Shaping a minibinder against DNA polymerase III subunit chi

The target was DNA polymerase III subunit chi from Chlamydiota, or possibly one domain of it: MVLLYPGKRKLISLKNNNKVVFFQIRAIKEKLIKLIQTAIYHFEKKENLLIYVQDDAALKFVDELLWKTPKEGFLPHIIADENTSDFIVITKSKNNLNKAKYLFNLSLDLVDFDPSYKVIYDFDDYTTEIKQQKSKKRFEIYRNAGFKIESY

The starting minibinder was: MAEEVIRVAKELGFELDEEEEEFLRELFANPKTEKGKRFKEALEYALERVEEALANPKLSEKLKENYINSFQKYLRDLFTVWKKEKEEEEKQ

Computed backbone of the complex, before any changes:
């Protein structure tokens, strides 16, 4: 898929600034640790982060998790399905509700996210075979969309 | 800023005793530690967000409720941490 911006198509392609951080995880707890660390990092820098979840159960779980953050700091955040200006937003909406440059994908969905995100955080999930296969499919979607993929 | 937090909490139906009100005043006047400074900053942010949400007629009632719940949960968790720390100090 080719990104089309008026008068800037060639420059965007040459810069290759948009990337996906693909965390390798073998336990659900590792996924949650990466979420908390990433959310704290962006909140402290006052950088908007959108946390995408697939259903209401995940939405409630992440909300509770962020309230139970270690003693060093609670993370102010909001659950939203409409536009807001908050730093940390948890949503089921595919729309960029808080004009974030950073997206944390906690879903298993095969979503073709807006290429304007500077960084997308996602997982190479080895906790089950089904999740691993979905991670492979998301990798291909990101690669075909032109993201630079960095695995960790 | 403590008085604004106290006023808004009461308007939203969050019960505050005298000890909790005094803790908030102390936190805002002299947070003492880096942890206290972070609590103060986050509470200021949460207060601003809930006040803006309640003043915005275009926000859905669901989103306004989410801001109210977020603010109340922050206060609840803050007091839980503070009361635990106070109990530990009294044992020394």
């Amino acid at each position: 898929m080719v990104l089309l911006y008026p008068g800037k198509r060639k420059l965007i392609s040459l810069k290759n600034n948009n990337k996906v951080v693909f965390f390798q995880i073998r336990a659900i707890k590792e996924k949650l640790i990466k979420l908390i660390q990433t959310a704290i990092y962006h909140f402290e820098k006052k950088e908007n982060l959108l946390i995408y979840v697939q259903d209401d159960a995940a939405l409630k779980f992440v909300d509770e998790l962020l309230w139970k953050t270690p003693k060093e700091g609670f993370l102010p955040h909001i659950i939203a399905d409409e536009n807001t200006s908050d730093f940390i937003v948890i949503t089921k909406s595919k729309n960029n509700l808080n004009k974030a440059k950073y997206l944390f994908n906690l879903s298993l969905d095969l979503v073709d996210f807006d290429p304007s995100y500077k960084v997308i955080y996602d997982f190479d999930d080895y906790t089950t075979e089904i999740k691993q296969q979905k991670s492979k499919k998301r990798f291909e979607i990101y690669r075909n969309a032109g993201f630079k993929i960095e695995s960790y | 800023m403590a008085e604004e937090v106290i006023r808004v909490a009461k308007e939203l139906g969050f019960e505050l005793d005298e000890e909790e009100e005094e803790f908030l005043r102390e936190l805002f006047a002299n947070p003492k530690t880096e942890k206290g400074k972070r609590f103060k900053e986050a509470l200021e942010y949460a207060l601003e967000r809930v006040e803006e949400a309640l003043a915005n007629p275009k926000l859905s009632e669901k989103l306004k409720e989410n801001y109210i719940n977020s603010f109340q949960k922050y206060l609840r968790d803050l007091f839980t941490v503070w009361k635990k720390e106070k109990e530990e100090e009294e044992k020394q």

Every structure and binding outcome here was computed, and none was tested by experiment.

The swaps R49Q, Y67E and D77L, applied to the starting binder, yielded about the same predicted binding. Binder R49 had formed a hydrogen bond with target S85 and a salt bridge with D86, while binder Y67 had engaged target I78, T84 and D86. Neither replacement kept a lasting contact. Binder L77 touched target F74, as the aspartate had, and added F43. The binder also sat differently on the target, which made the individual swaps hard to judge. The starting design remained the current lead.

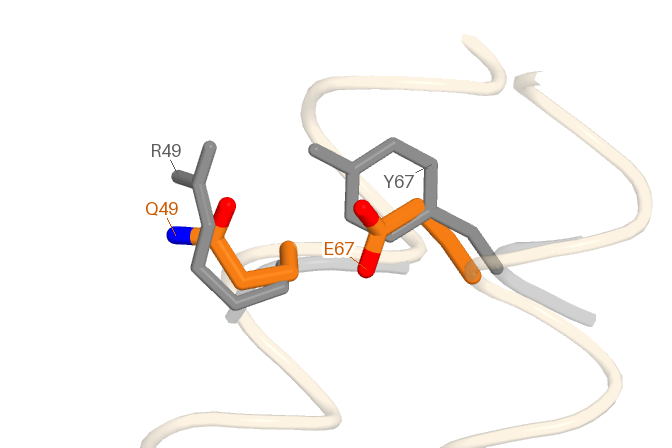
Y67E and R49Q, with the old binder laid onto the new pose, old side chains gray and new ones orange; target residues, blue elsewhere, were too distant to draw. Dashes in these pictures mark polar contacts in a single prediction; the discussion ignores those that don't recur across predictions.

Predicted binding with R38K improved. In the binder's third helix, arginine had made a hydrogen bond to the backbone of target E72, whereas lysine formed a salt bridge with target E44. The charge was unchanged, so the gain probably came from pairing it with an acidic side chain. This design became the current lead.

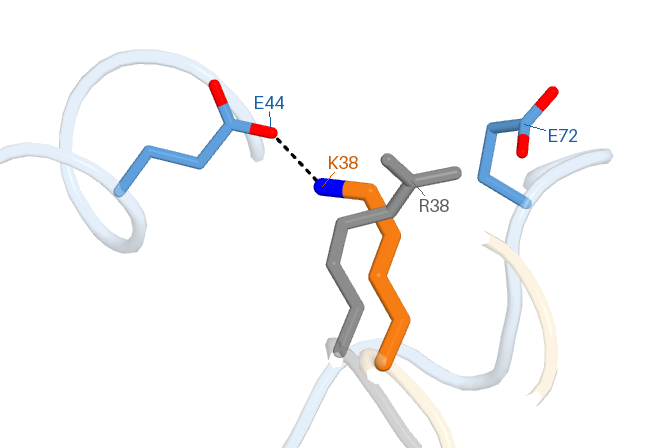
R38K with target E44 and E72.

When S70N was made in the current lead, modelled binding went up. In that lead, the serine on the fourth helix had only grazed target W67, H77 and I78. Asparagine rested against W67 and hydrogen-bonded to the H77 backbone, suggesting that its longer amide side chain spanned the gap better. Nearby, binder L63 took over from N66 in packing against target I78. The swap was kept.

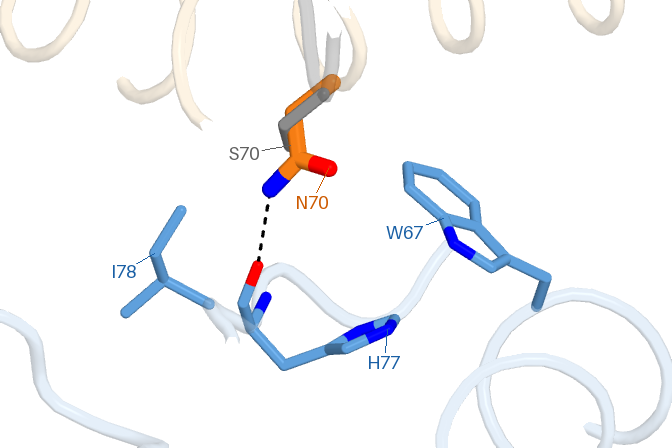
S70N with target W67, H77 and I78.

Once K73F was introduced, the design became a weaker binder in the prediction. Both side chains lay against target W67, which lysine can do through the hydrocarbon part of its chain, and binder N66 even regained its contact with target I78. An aromatic ring beside a tryptophan looked reasonable, and the contacts did not explain the loss. The current lead kept K73.

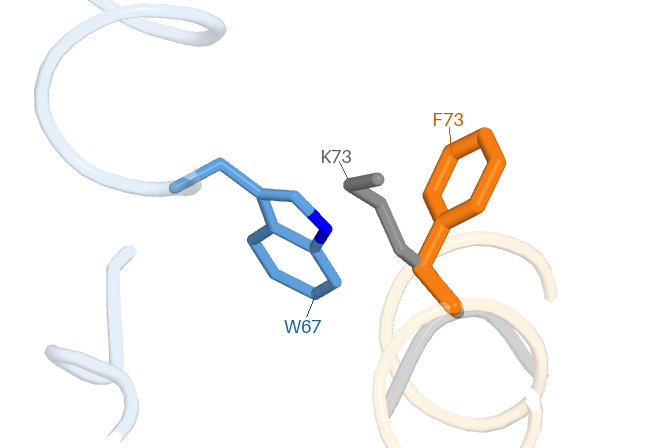
K73F with target W67.

For E41F, A46L and N66R together, the computed call was that binding was up. Binder position 41 traded a salt bridge with target K46 for packing against F43 and K46. Binder L46 reached target P76, where alanine had made no stable contact. Binder R66 lay along target I78 and I79, replacing a hydrogen bond to the I79 backbone. Binder Y45 also gained target F43, while binder F39, R49 and L63 lost contacts with target G73, S85 and A80, respectively. Burying more nonpolar surface plausibly outweighed these losses, though no single swap could be credited. All three entered the current lead.

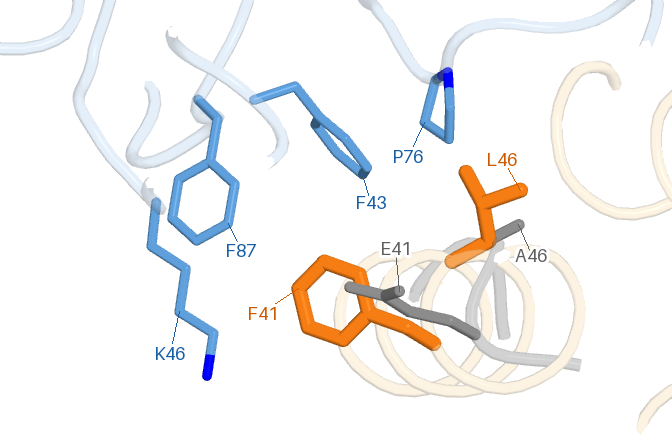
E41F and A46L with target F43, K46, P76 and F87.

F41W, Y67R and K73M, applied to that lead, yielded a binder predicted to be looser. The tryptophan kept target F43 and K46 and added F87, and the methionine stayed against target W67. The arginine gave up tyrosine's packing on target I78 and D86, but hydrogen-bonded to T84 and S85 and formed a salt bridge with D86. With so much retained or gained, the contacts pointed to no clear culprit. The design was set aside.

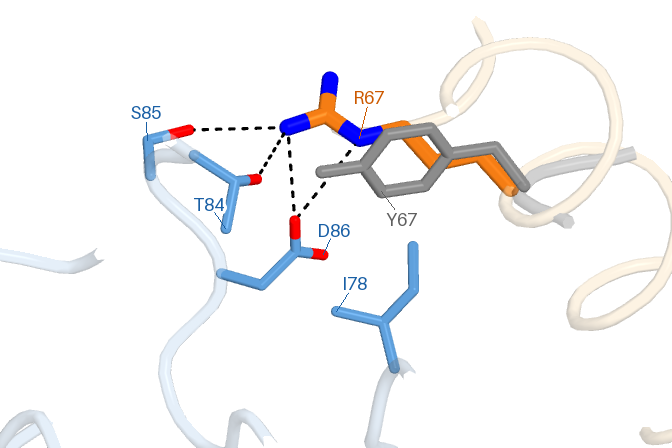
Y67R with target I78, T84, S85 and D86.

Computed binding with L63R worsened. Leucine had nestled against target I78 and E82, and arginine replaced that packing with a salt bridge to E82. Binder S60 lost its own hydrogen bond to target E82, and binder R66 came away from target I79. The new charge pair apparently could not repay the lost packing and the disturbance to its neighbours, so L63 stayed.

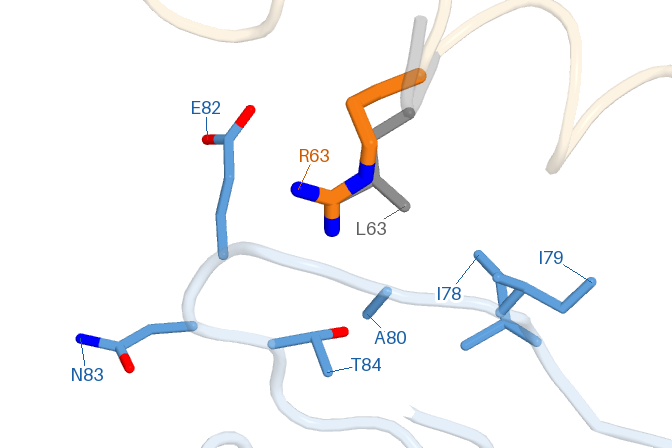
L63R with target I78, I79, A80, E82, N83 and T84.

When Y45K, L63R and Y74N were made together, predicted binding went down sharply. The binder could no longer be placed reliably, so only the old contacts offered clues. Binder Y45 had covered target F43, P76 and F87 and hydrogen-bonded to D86 and the F87 backbone. Binder Y74 had leaned on target W67 and F74. Removing both rings, on top of the already unfavorable L63R, probably stripped away much of the nonpolar interface. The current lead stood.

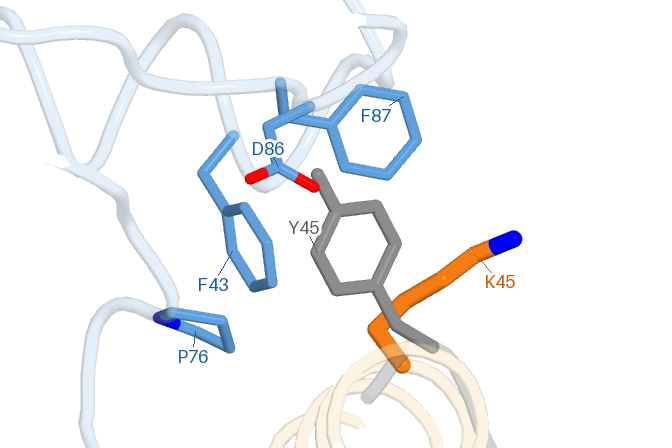
Y45K with target F43, P76, D86 and F87.

Once Y45F, L63F and Y74H were introduced, the binder was expected to be far weaker, and no trustworthy arrangement of the complex emerged. Binder position 45 lost the hydroxyl that could bond to target D86 and the F87 backbone. Position 63 put a bulkier group where leucine had met target I78 and E82, and position 74 offered a smaller, more polar ring to target W67 and F74. Any of these might have contributed, and none was kept.

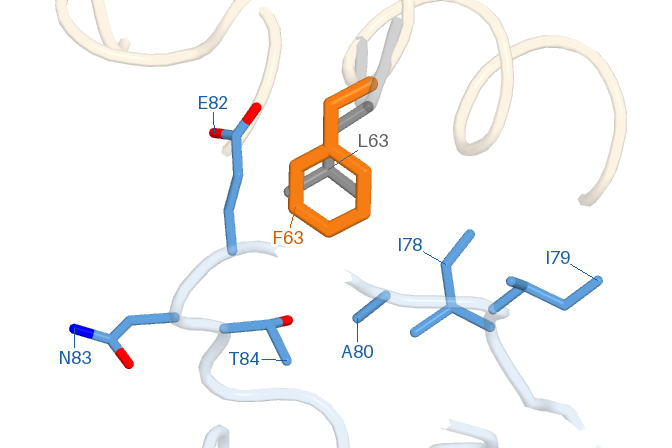
L63F with target I78, I79, A80, E82, N83 and T84.

The call for K38Q, R49T and N70Q was that modelled binding was down by a wide margin. The binder's placement was too uncertain for new contacts to be read. Neutral Q38 could not preserve the salt bridge to target E44, and Q70 lengthened a side chain that had fitted against target W67 and the H77 backbone. Binder R49 had only brushed target S85 and D86 in this lead, so the other two swaps seemed likelier causes. The design was dropped.

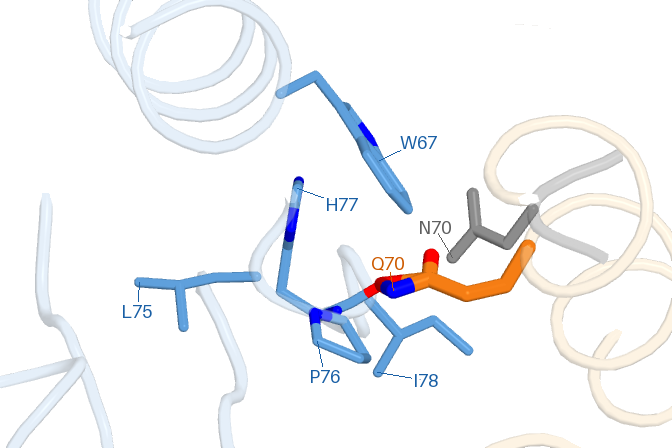
N70Q with target W67, L75, P76, H77 and I78.

N70S, applied alone to the current lead, yielded a looser predicted binder. Returning to serine removed the packing on target W67 and the hydrogen bond to the H77 backbone, leaving only glancing contact. This mirrored the earlier gain from S70N and supported the idea that serine was too short to hold this spot steadily. N70 was retained.

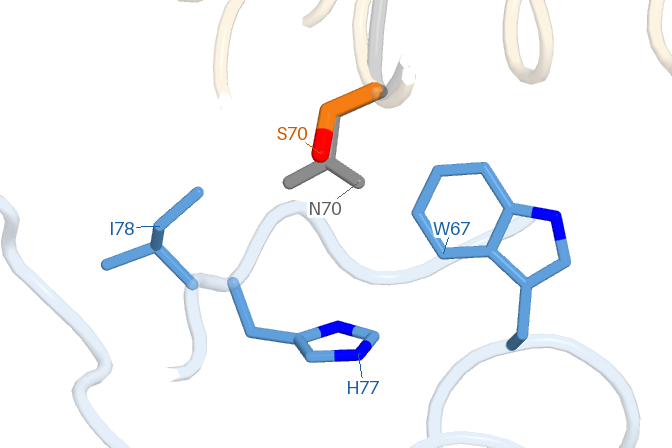
N70S with target W67, H77 and I78.

Expected binding with L46T, Y67N and D77F worsened greatly. The threonine still touched target P76, and the phenylalanine met target G73 as well as F74. The asparagine, however, scarcely reached target I78 and D86, forfeiting tyrosine's packing there and its hydrogen bonds to T84 and D86. That was the most visible loss, although the other swaps could have shared the blame. The current lead was unchanged.

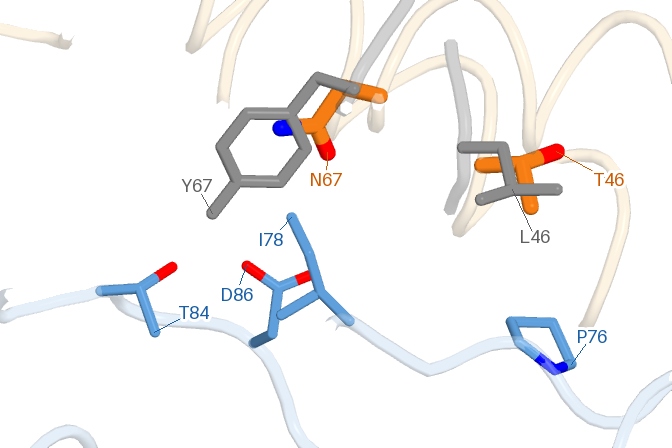
Y67N and L46T with target P76, I78, T84 and D86.

When A42S, Y67R and D77L were made, computed binding went up. Binder S42 stayed against target P76, as alanine had. Binder R67 hydrogen-bonded to target T84 and S85 and paired with D86, a natural match for this acidic loop. Binder L77 added target W67 to the existing contact with F74, putting a nonpolar side chain where a charge had faced an aromatic surface. Elsewhere, binder E52 gained a hydrogen bond to target S85, and binder L63 shifted from target E82 to T84. R67 had made the same contacts in an earlier losing design, so the accompanying swaps evidently mattered. All three were carried forward.

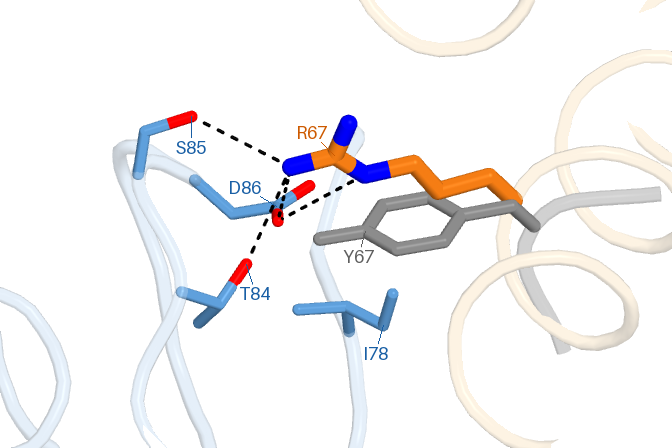
Y67R with target I78, T84, S85 and D86.

Once Y45F was introduced into this new lead, the design became a weaker binder in the model. The ring still sat against target F43, P76 and F87, but the hydrogen bond to the F87 backbone was gone. Because the two side chains differ only by a hydroxyl, this was good evidence that the bond contributed beyond the packing. The current lead kept Y45.

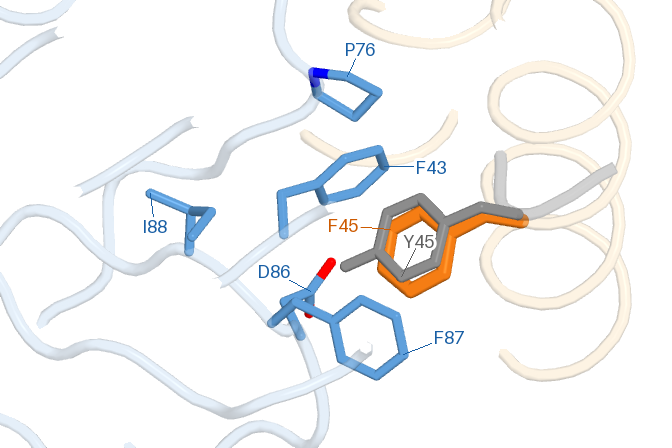
Y45F with target F43, P76, D86, F87 and I88.

For F41E, R67K and L77F, the predicted call was that binding was down. The glutamate lost phenylalanine's hold on target F43 and K46. The lysine kept the links to target T84 and D86 and touched I78, but missed S85. Binder F77 met target G73 and F74 while leaving W67. Binder F39 and S42 also lost target F74 and P76, respectively. Thinner packing on the target's nonpolar surface may have outweighed contacts gained elsewhere with its E82 and S85. These swaps were discarded.

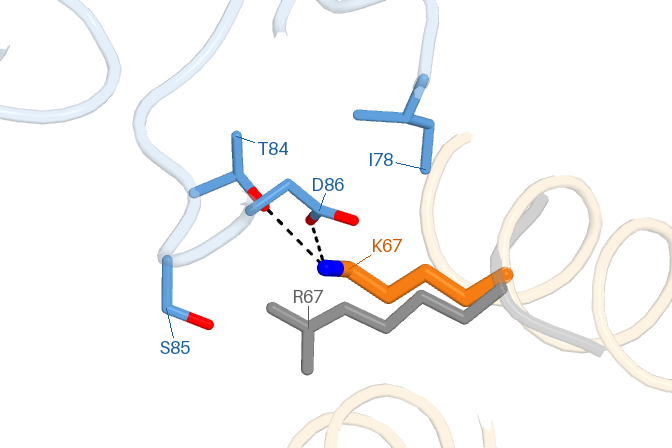
R67K with target I78, T84, S85 and D86.

L77F, applied by itself, yielded a binder computed to be looser. Leucine had fitted against target W67 and F74, whereas phenylalanine touched only G73. Binder F39 and V81 both lost target F74 as well, suggesting that the larger, rigid ring upset the cluster around that residue. L77 stayed in the current lead.

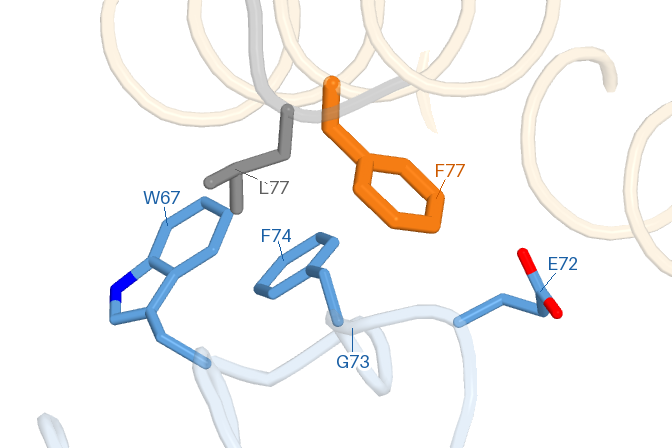
L77F with target W67, E72, G73 and F74.

Predicted binding with L78R held about level. Leucine had only skimmed target F74, while arginine lay against it and hydrogen-bonded to the backbone of target E72. Binder F39 lost its own contact with target F74, so gain and loss may have cancelled. The swap was not adopted.

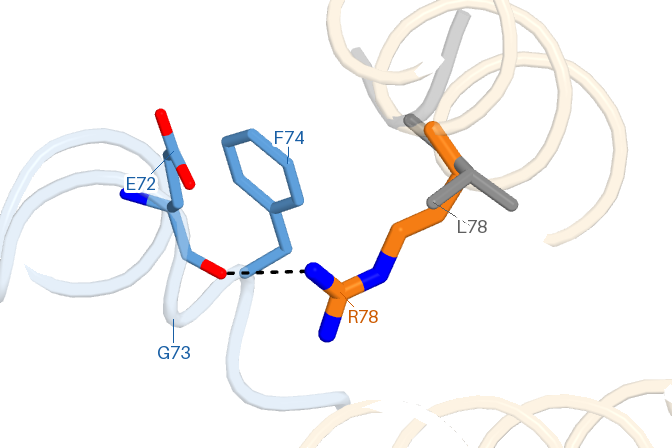
L78R with target E72, G73 and F74.

The best design overall carried R38K, E41F, A42S, A46L, N66R, Y67R, S70N and D77L. It was predicted to bind far better than the starting binder, and its interface was modelled with confidence.

Its sequence was: MAEEVIRVAKELGFELDEEEEEFLRELFANPKTEKGKKFKFSLEYLLERVEEALANPKLSEKLKERRINNFQKYLRLLFTVWKKEKEEEEKQ

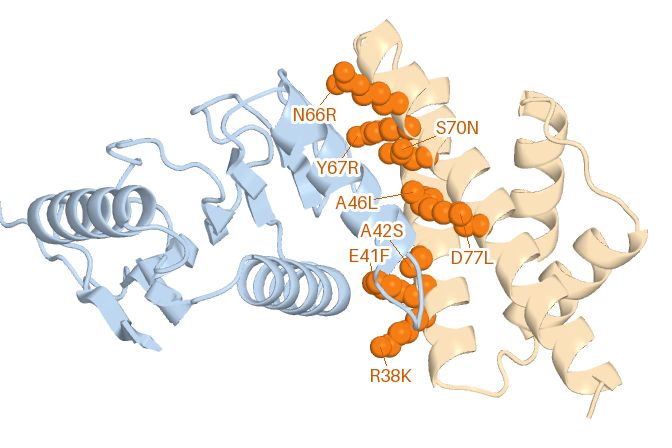
The whole final complex, with the target pale blue, the binder pale orange and the side chains that differ from the start as orange spheres.

The predictions favored a binder whose third and fourth helices covered the target's nonpolar residues F43, W67, F74, P76, I78 and F87. Single swaps gave the clearest evidence. They favored tyrosine at binder position 45 and asparagine at 70, each combining packing with a hydrogen bond to the target backbone. They also favored leucine at 63 against target I78, leucine at 77 against target W67 and F74, lysine at 38 beside target E44, and lysine at 73 along target W67.

With less certainty about each member, grouped swaps favored nonpolar phenylalanine at binder position 41 and leucine at 46, a small residue at 42, arginine at 66 along target I78 and I79, and arginine at 67 facing the target loop from T84 to D86. Binder F39, Y74 and V81 completed the packing around target F74.

The predictions argued against phenylalanine at binder positions 45, 73 or 77, arginine at 63 and serine at 70, and strongly against the combinations that replaced Y45, L63 and Y74 together. They favored keeping the existing packing and backbone hydrogen bonds over adding a larger ring or a new salt bridge at their expense.